User: My target is a Streptomyces SH3b domain-containing protein: MSSEELTVAAGTDEAEAAGGAEMTVEAAAARTYAVVADVNVRSGPGTSYGKVGRLRAGSRVSIACQRPGETVTGPTGTSKIWDRIGSGRYVSDTYVKTGSNGYVAPRC

My starting minibinder, 92 residues long, is: DYVEIHFEKKKDGVLVEIILISKKGIIIVAAILYKKNKKGKLILKEYRAAEILEKILKKYGINLKEEKTPSSIIKKSKLIKKAAEEVLKLLQ

The two are predicted to dock like this:
């Protein structure tokens, strides 16, 4: 049974990053962001949640919504913000280059 | 690499997401929110989809914005996955 709750994030409608990695991806969907260092993907917003995957530096993710969770110190700093990138898939925002130290997507 | 169509029940609705999962990333290429209106009927409230996905789906006779219920998404899921897999190939 999925432990994640997804809220539709209509707030990714600012389609910037047209100069990002792939023009097709930017024209295609939501804004994507680079993962800045290898990171585990968790089933919830904390490192105590099970590991469900791993992303390499340079991978692209979209952010469906963001919520507070475990505070993490990572490559971009220290933050309690976790990014939901898919069904039951969370990464600490400190591993994602959003260009902001705050929220860039709707709250979960 | 694969495509996932995720359905999440909410207290007053259903969220549908079409997700591309690959070594190069995890990308949501469509999100559809259905919410109950005052009469308890699910109504499409929010919709976002990649333009390329929409174009490919049209070739299969599918317009996601006109799929009025989560059930209609489920009924067409094989074709939707096939279209999303074509998008995934184009991004590789």
């Amino acid at each position: 049974m999925s432990s994640e709750e997804l809220t539709v994030a209509a707030g990714t409608d600012e389609a910037e990053a047209a100069g990002g990695a792939e023009m097709t991806v930017e024209a295609a969907a939501a804004r994507t962001y680079a993962v800045v260092a290898d990171v585990n993907v968790r089933s919830g917003p904390g490192t105590s949640y099970g590991k469900v995957g791993r992303l390499r530096a340079g991978s692209r993710v979209s952010i469906a919504c963001q919520r507070p969770g475990e505070t993490v110190t990572g490559p971009t700093g220290t933050s309690k913000i976790w990014d939901r990138i898919g069904s039951g898939r969370y990464v600490s925002d400190t591993y994602v280059k959003t260009g902001s130290n705050g929220y860039v997507a709707p709250r979960c | 690499d694969y495509v996932e169509i995720h359905f999440e029940k909410k207290k007053d609705g259903v969220l549908v997401e079409i997700i591309l999962i690959s070594k190069k990333g995890i990308i949501i290429v469509a999100a559809i929110l259905y919410k109950k209106n005052k009469k308890g009927k699910l109504i499409l409230k929010e919709y976002r989809a990649a333009e390329i996905l929409e174009k490919i789906l049209k070739k299969y006779g599918i317009n996601l914005k006109e799929e009025k219920t989560p059930s209609s998404i489920i009924k067409k899921s094989k074709l939707i996955k096939k279209a999303a897999e074509e998008v995934l190939k184009l991004l590789q």

Where do they meet?

Model: All structures and outcomes here are computed, not measured. The binder's third strand and the preceding loop hydrogen-bond to target Arg60 and Ser62. Its first two strands meet target Arg84, Gly86, Ser87 and Arg89, while binder Ala50 rests against target Ala28 and Ala29.

User: Every residue I propose changing is the binder's. Does phenylalanine in place of Ile52, a first-helix residue with no steady target contact, reduce binding?

Model: No, predicted binding holds. The binder shifts, but the ring finds no lasting partner either. The starting design remains the parent, the best so far, on which each candidate is built.

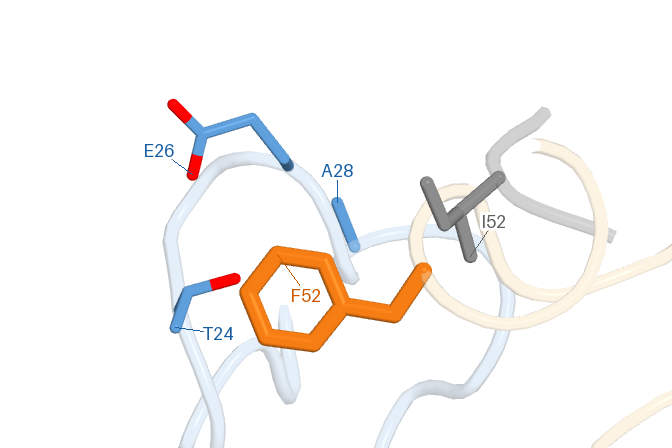
Phenylalanine in place of Ile52, with the old side chain gray, the new one orange, and target Thr24, Glu26 and Ala28 blue. Only one of the repeated predictions is pictured each time, with dashes for its possible hydrogen bonds; some don't hold up in repeat predictions, and the text doesn't count them.

User: First-strand His6 hydrogen-bonds to target Ser87; fourth-strand Arg48 grazes target Thr12 and Ala29. Would tyrosine in place of His6 plus methionine in place of Arg48 make binding weaker or stronger?

Model: Weaker, the prediction suggests. Tyrosine touches target Ser87 without the hydrogen bond, and methionine lies against target Ala30. Neither change can be blamed alone.

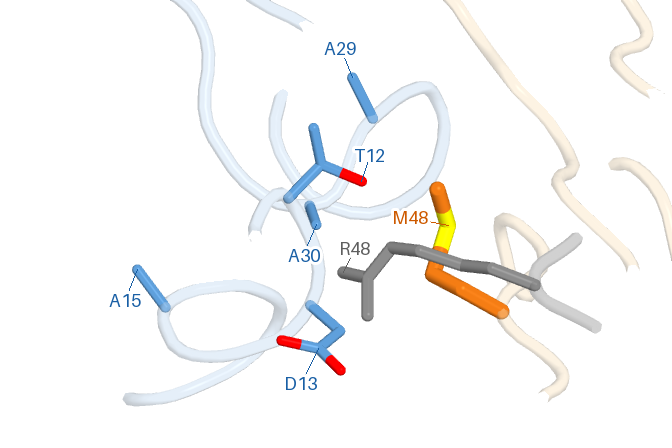
Methionine in place of Arg48, with target Thr12, Ala29 and Ala30.

User: Second-strand Glu17 forms a salt bridge with target Arg84, and loop residue Ala50 contacts target Ala28 and Ala29. Does aspartate in place of Glu17 plus leucine in place of Ala50 make a weaker or stronger partner?

Model: Weaker, as modelled. The bridge survives, but the binder moves and leucine only brushes target Ala10. It may be too bulky for alanine's spot.

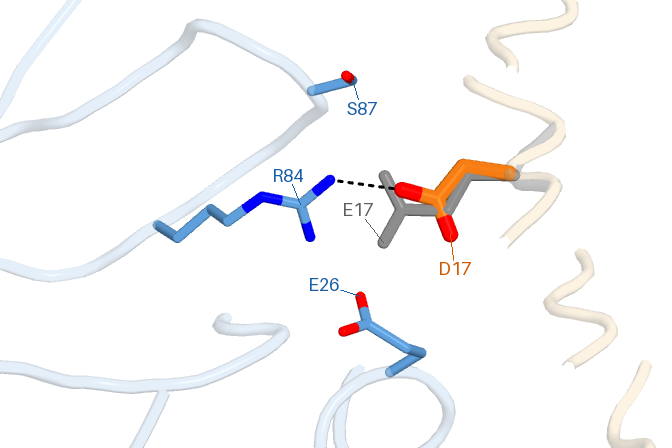
Aspartate in place of Glu17, with target Arg84 and Ser87.

User: Third-strand Ile28 touches target Ala64, and its backbone hydrogen-bonds to target Ser62. Which describes phenylalanine in place of Ile28 plus tyrosine in place of the loosely engaged Arg48: stronger or weaker?

Model: Far weaker in prediction. No reliable bound arrangement emerges, so contacts cannot explain the loss.

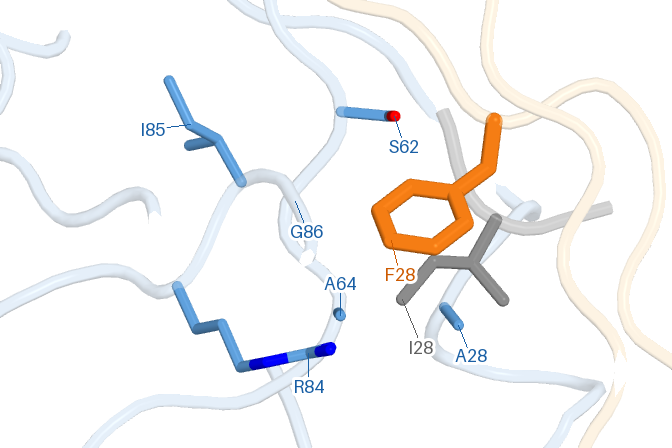
Phenylalanine in place of Ile28, with target Ser62, Ala64 and Ile85.

User: Does asparagine in place of His6, the partner of target Ser87, plus arginine in place of Lys65, a loop residue without steady contact, reduce binding?

Model: No, it increases predicted binding, and both changes carry forward. The binder shifts, with Asn6 against target Ser87 but not hydrogen-bonded, and Arg65 unengaged. These contacts leave the gain unexplained.

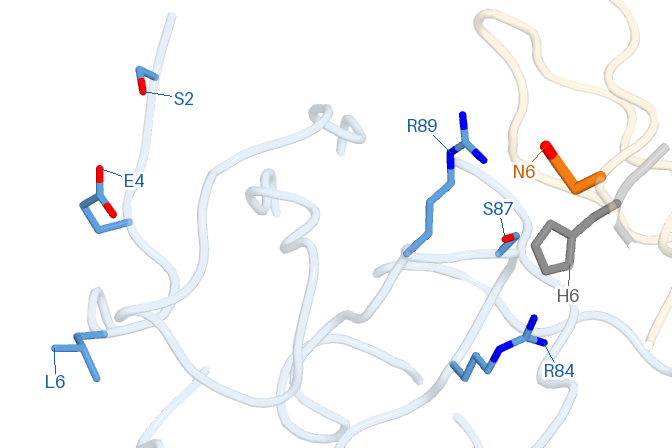
Asparagine in place of His6, with target Arg84, Ser87 and Arg89.

User: Third-strand Gly25 skims target Leu55, Ser59 and Arg60, while binder Arg48 now lacks a steady partner. Would leucine in place of each make binding weaker or stronger?

Model: Weaker is the expectation. Leu25 lies against target Arg60, and Leu48 stays free. The binder moves, perhaps to accommodate a side chain where glycine has none.

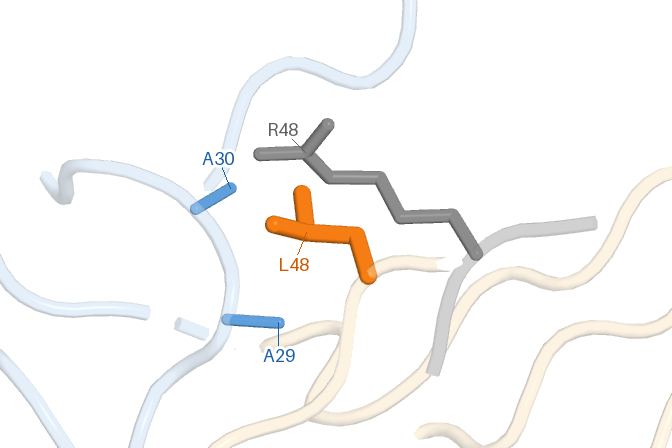
Leucine in place of Arg48, with target Ala29 and Ala30.

User: Take tyrosine in place of that same Gly25, plus leucine in place of Ile28, beside target Ser62 and Ala64. Is this candidate a weaker or stronger partner?

Model: Weaker, it appears from the model. Leucine preserves isoleucine's contacts, while tyrosine only grazes target Arg60. Bulk at binder position 25 may again be unwelcome.

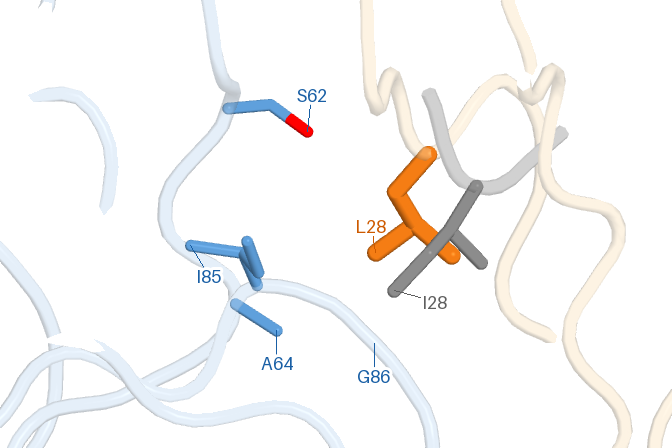
Leucine in place of Ile28, with target Ser62 and Ala64.

User: First-helix Glu51 has no steady contact. Which describes proline in place of Glu51: a stronger binder or a weaker one?

Model: A stronger one, by prediction, and the new parent. Proline brushes target Glu26, binder Ile27 gains target Ala28, and binder Ala50 gains target Ala27. Proline may steady the helix's start or relieve repulsion from target Glu26.

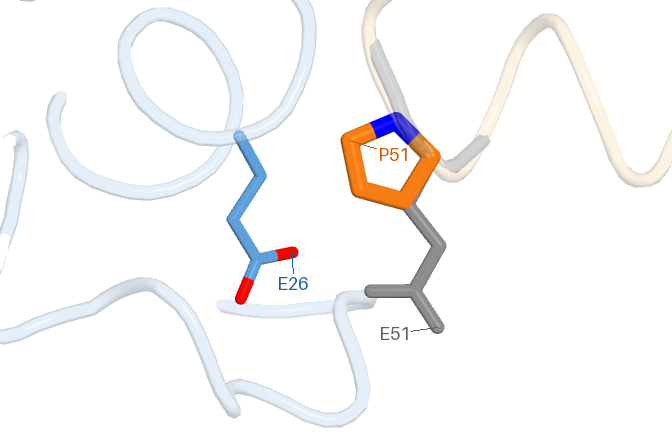
Proline in place of Glu51, with target Glu26.

User: Third-strand Ile27 nestles among target Thr24, Ala28, Thr32, Arg60 and Val61. Does glutamate in place of Ile27 reduce binding?

Model: Yes, predicted binding falls sharply. Glutamate merely skims target Ser62, and binder Ala50 and Ile52 lose their hold on the target's alanines. This sheltered position probably needs a nonpolar side chain.

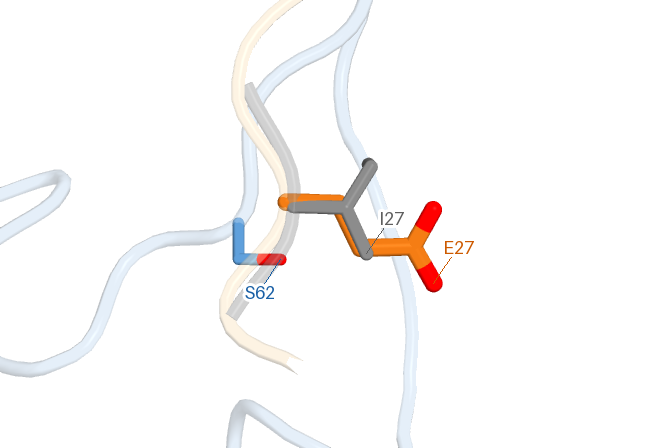
Glutamate in place of Ile27, with target Ser62.

User: Would histidine in place of Asn6, which rests on target Ser87, make binding weaker or stronger?

Model: Weaker, as computed, despite a restored hydrogen bond to Ser87. Binder Arg65 is still present, so this isolates a benefit of asparagine, though its cause is unclear.

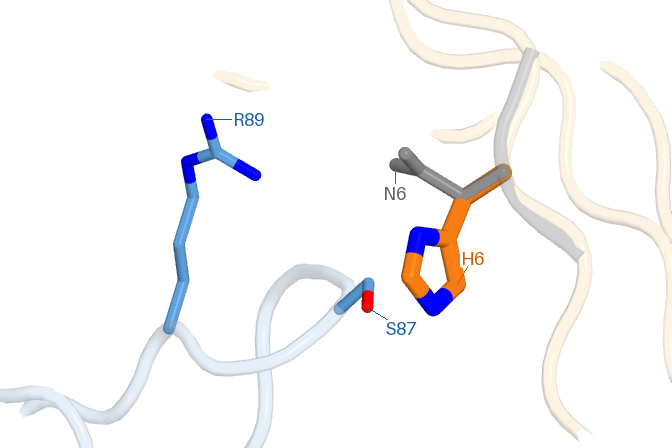
Histidine in place of Asn6, with target Ser87 and Arg89.

User: Ile52 now touches target Ala27. Does glutamate in place of both Ile52 and the well-packed Ile27 make a weaker or stronger partner?

Model: Much weaker, the model indicates. Glu27 keeps only target Thr32, Glu52 disengages, and binder Ile28 loses a backbone hydrogen bond to target Ala29. Charges probably suit this alanine-rich surface poorly.

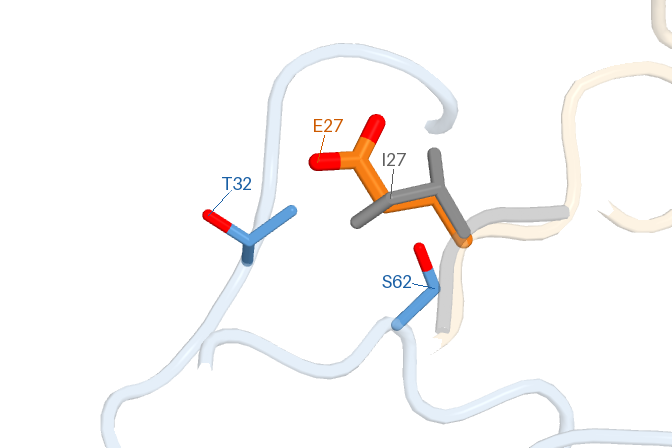
Glutamate in place of Ile27, with target Thr32 and Ser62.

User: First-strand Glu4 forms a salt bridge with target Arg89. Which describes arginine in place of Glu4 plus asparagine in place of Ile52, on target Ala27: stronger or weaker?

Model: A weaker predicted binder. Arginine puts positive charge beside target Arg89, and asparagine loses target Ala27. Repulsion and lost packing could both contribute.

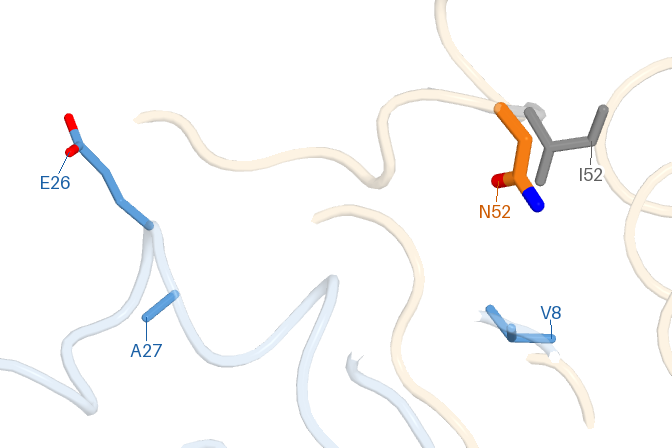
Asparagine in place of Ile52, with target Glu26 and Ala27.

User: Glu17 pairs with target Arg84, and second-helix Leu90 grazes target Met23. Does serine in place of Glu17 plus methionine in place of Leu90 reduce binding?

Model: Yes, greatly, in the prediction. The binder shifts, and neither new residue holds a contact. The missing salt bridge is a plausible cause, though not isolated.

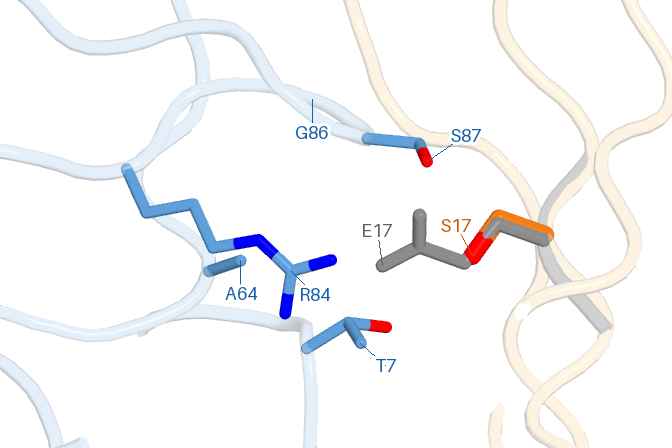
Serine in place of Glu17, with target Arg84, Gly86 and Ser87.

User: Fourth-strand Ala49 lightly touches target Ala29. Would glutamate in place of Ala49 plus glutamine in place of the salt-bridging Glu17 make binding weaker or stronger?

Model: Far weaker is expected. Glutamine loses the bridge and only brushes target Ala64, while Glu49 skims the target's N-terminal stretch. This again suggests that target Arg84 favors an acidic partner.

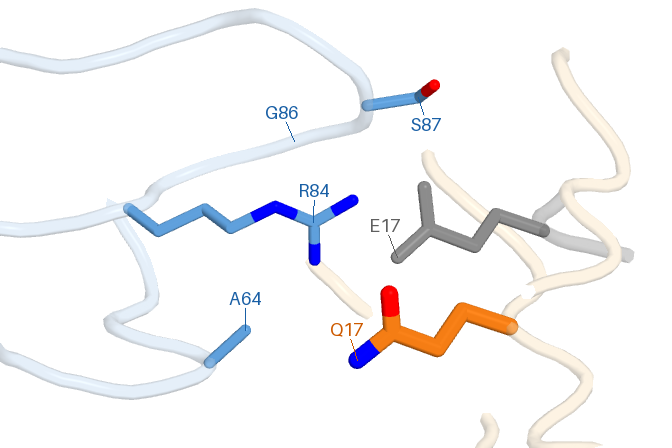
Glutamine in place of Glu17, with target Ala64 and Arg84.

User: Ile28 now rests on target Ser62, its backbone hydrogen-bonding there and to target Ala29. Does histidine in place of Ile28 plus phenylalanine in place of Ile52, on target Ala27, make a weaker or stronger partner?

Model: Stronger, as modelled, so both join the parent. Histidine keeps the backbone bonds, adds a hydrogen bond to target Ser62, and contacts target Ala64 and Ile85. Phenylalanine covers target Met23, Glu26 and Ala27, with a backbone bond to Glu26. Either may help; phenylalanine's earlier neutral result suggests that any benefit from it depends on its neighbors.

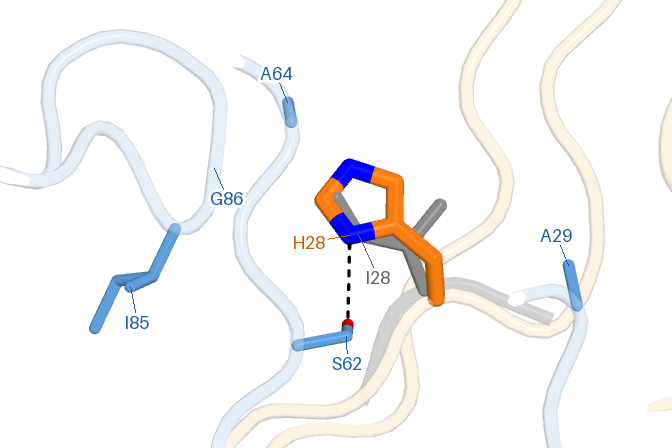
Histidine in place of Ile28, with target Ala29, Ser62, Ala64 and Ile85.

User: Second-strand Ile19 lies against target Gly86. Which describes methionine in place of both Ile19 and that hydrogen-bonding His28: stronger or weaker?

Model: A far weaker binder, by prediction. Met19 only grazes target Ile85 and Gly86. Met28 keeps the backbone bonds but loses target Ile85 and the extra bond to target Ser62. Flexible methionines probably fit less snugly.

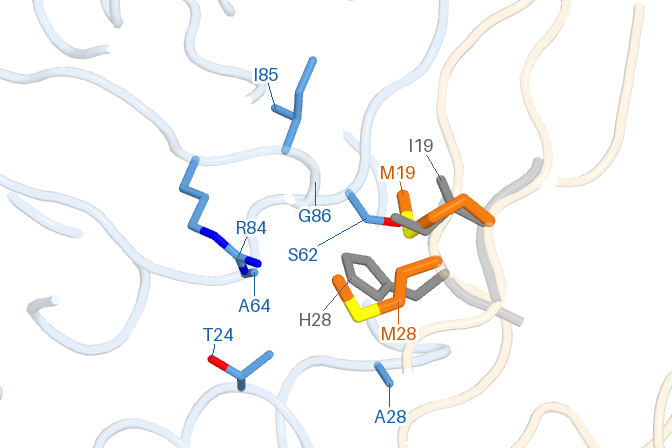
Methionine in place of His28 and Ile19, with target Ser62, Ile85 and Gly86.

User: Does glutamate in place of Pro51, now settled against target Glu26, reduce binding?

Model: Yes, computed binding drops steeply. The binder shifts, glutamate just reaches target Ala28, and binder His28 loses its backbone bond to target Ala29. Proline's rigidity or lack of charge seems to support the surrounding interface.

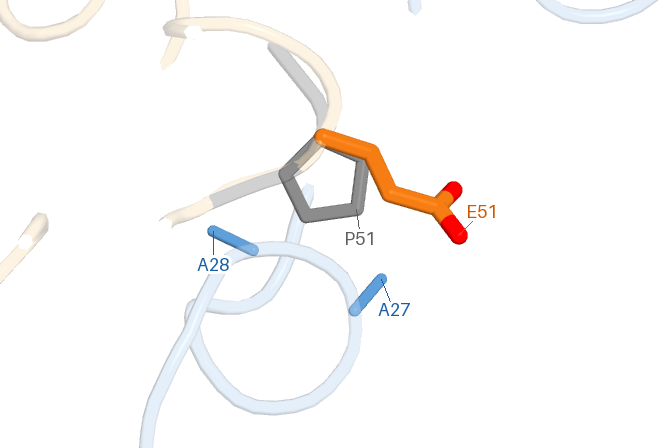
Glutamate in place of Pro51, with target Ala27 and Ala28.

User: Which design is best overall?

Model: The one carrying Asn6, His28, Pro51, Phe52 and Arg65. It is predicted to bind far better than the start, with a confidently modelled interface: DYVEINFEKKKDGVLVEIILISKKGIIHVAAILYKKNKKGKLILKEYRAAPFLEKILKKYGINLREEKTPSSIIKKSKLIKKAAEEVLKLLQ

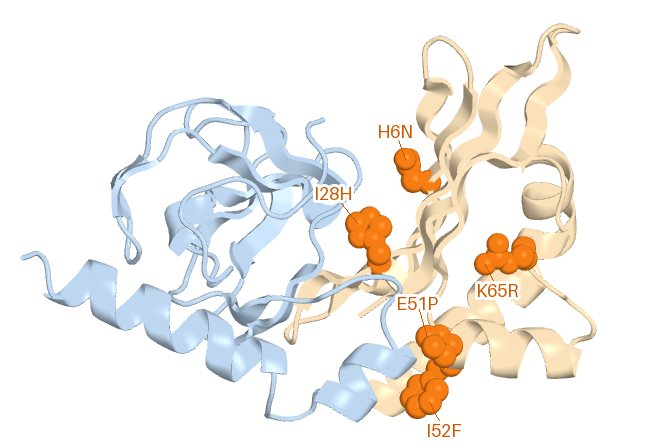
The final complex, with the target pale blue, the binder pale orange and changed side chains as orange spheres.

User: What does this target want from a binder?

Model: The predictions favor a strand paired with target Arg60 and Ser62, carrying nonpolar Ile26 and Ile27, then His28, which both packs and hydrogen-bonds. They favor acids facing the target's arginines: binder Glu4 for Arg89, and binder Glu8 and Glu17 for Arg84. Nearby, binder Ile19 covers target Gly86, and binder Asn6 outperforms histidine beside target Ser87. Against the target's stretch from Met23 to Ala28, they favor a small Ala50, a rigid Pro51 and a hydrophobic Phe52.

The clearest thing to avoid is glutamate at binder position 27 or 51. Paired changes also caution against bulk at 25 or 50, polar residues at 52, positive charge at 4, losing the acid at 17, and methionines at 19 and 28.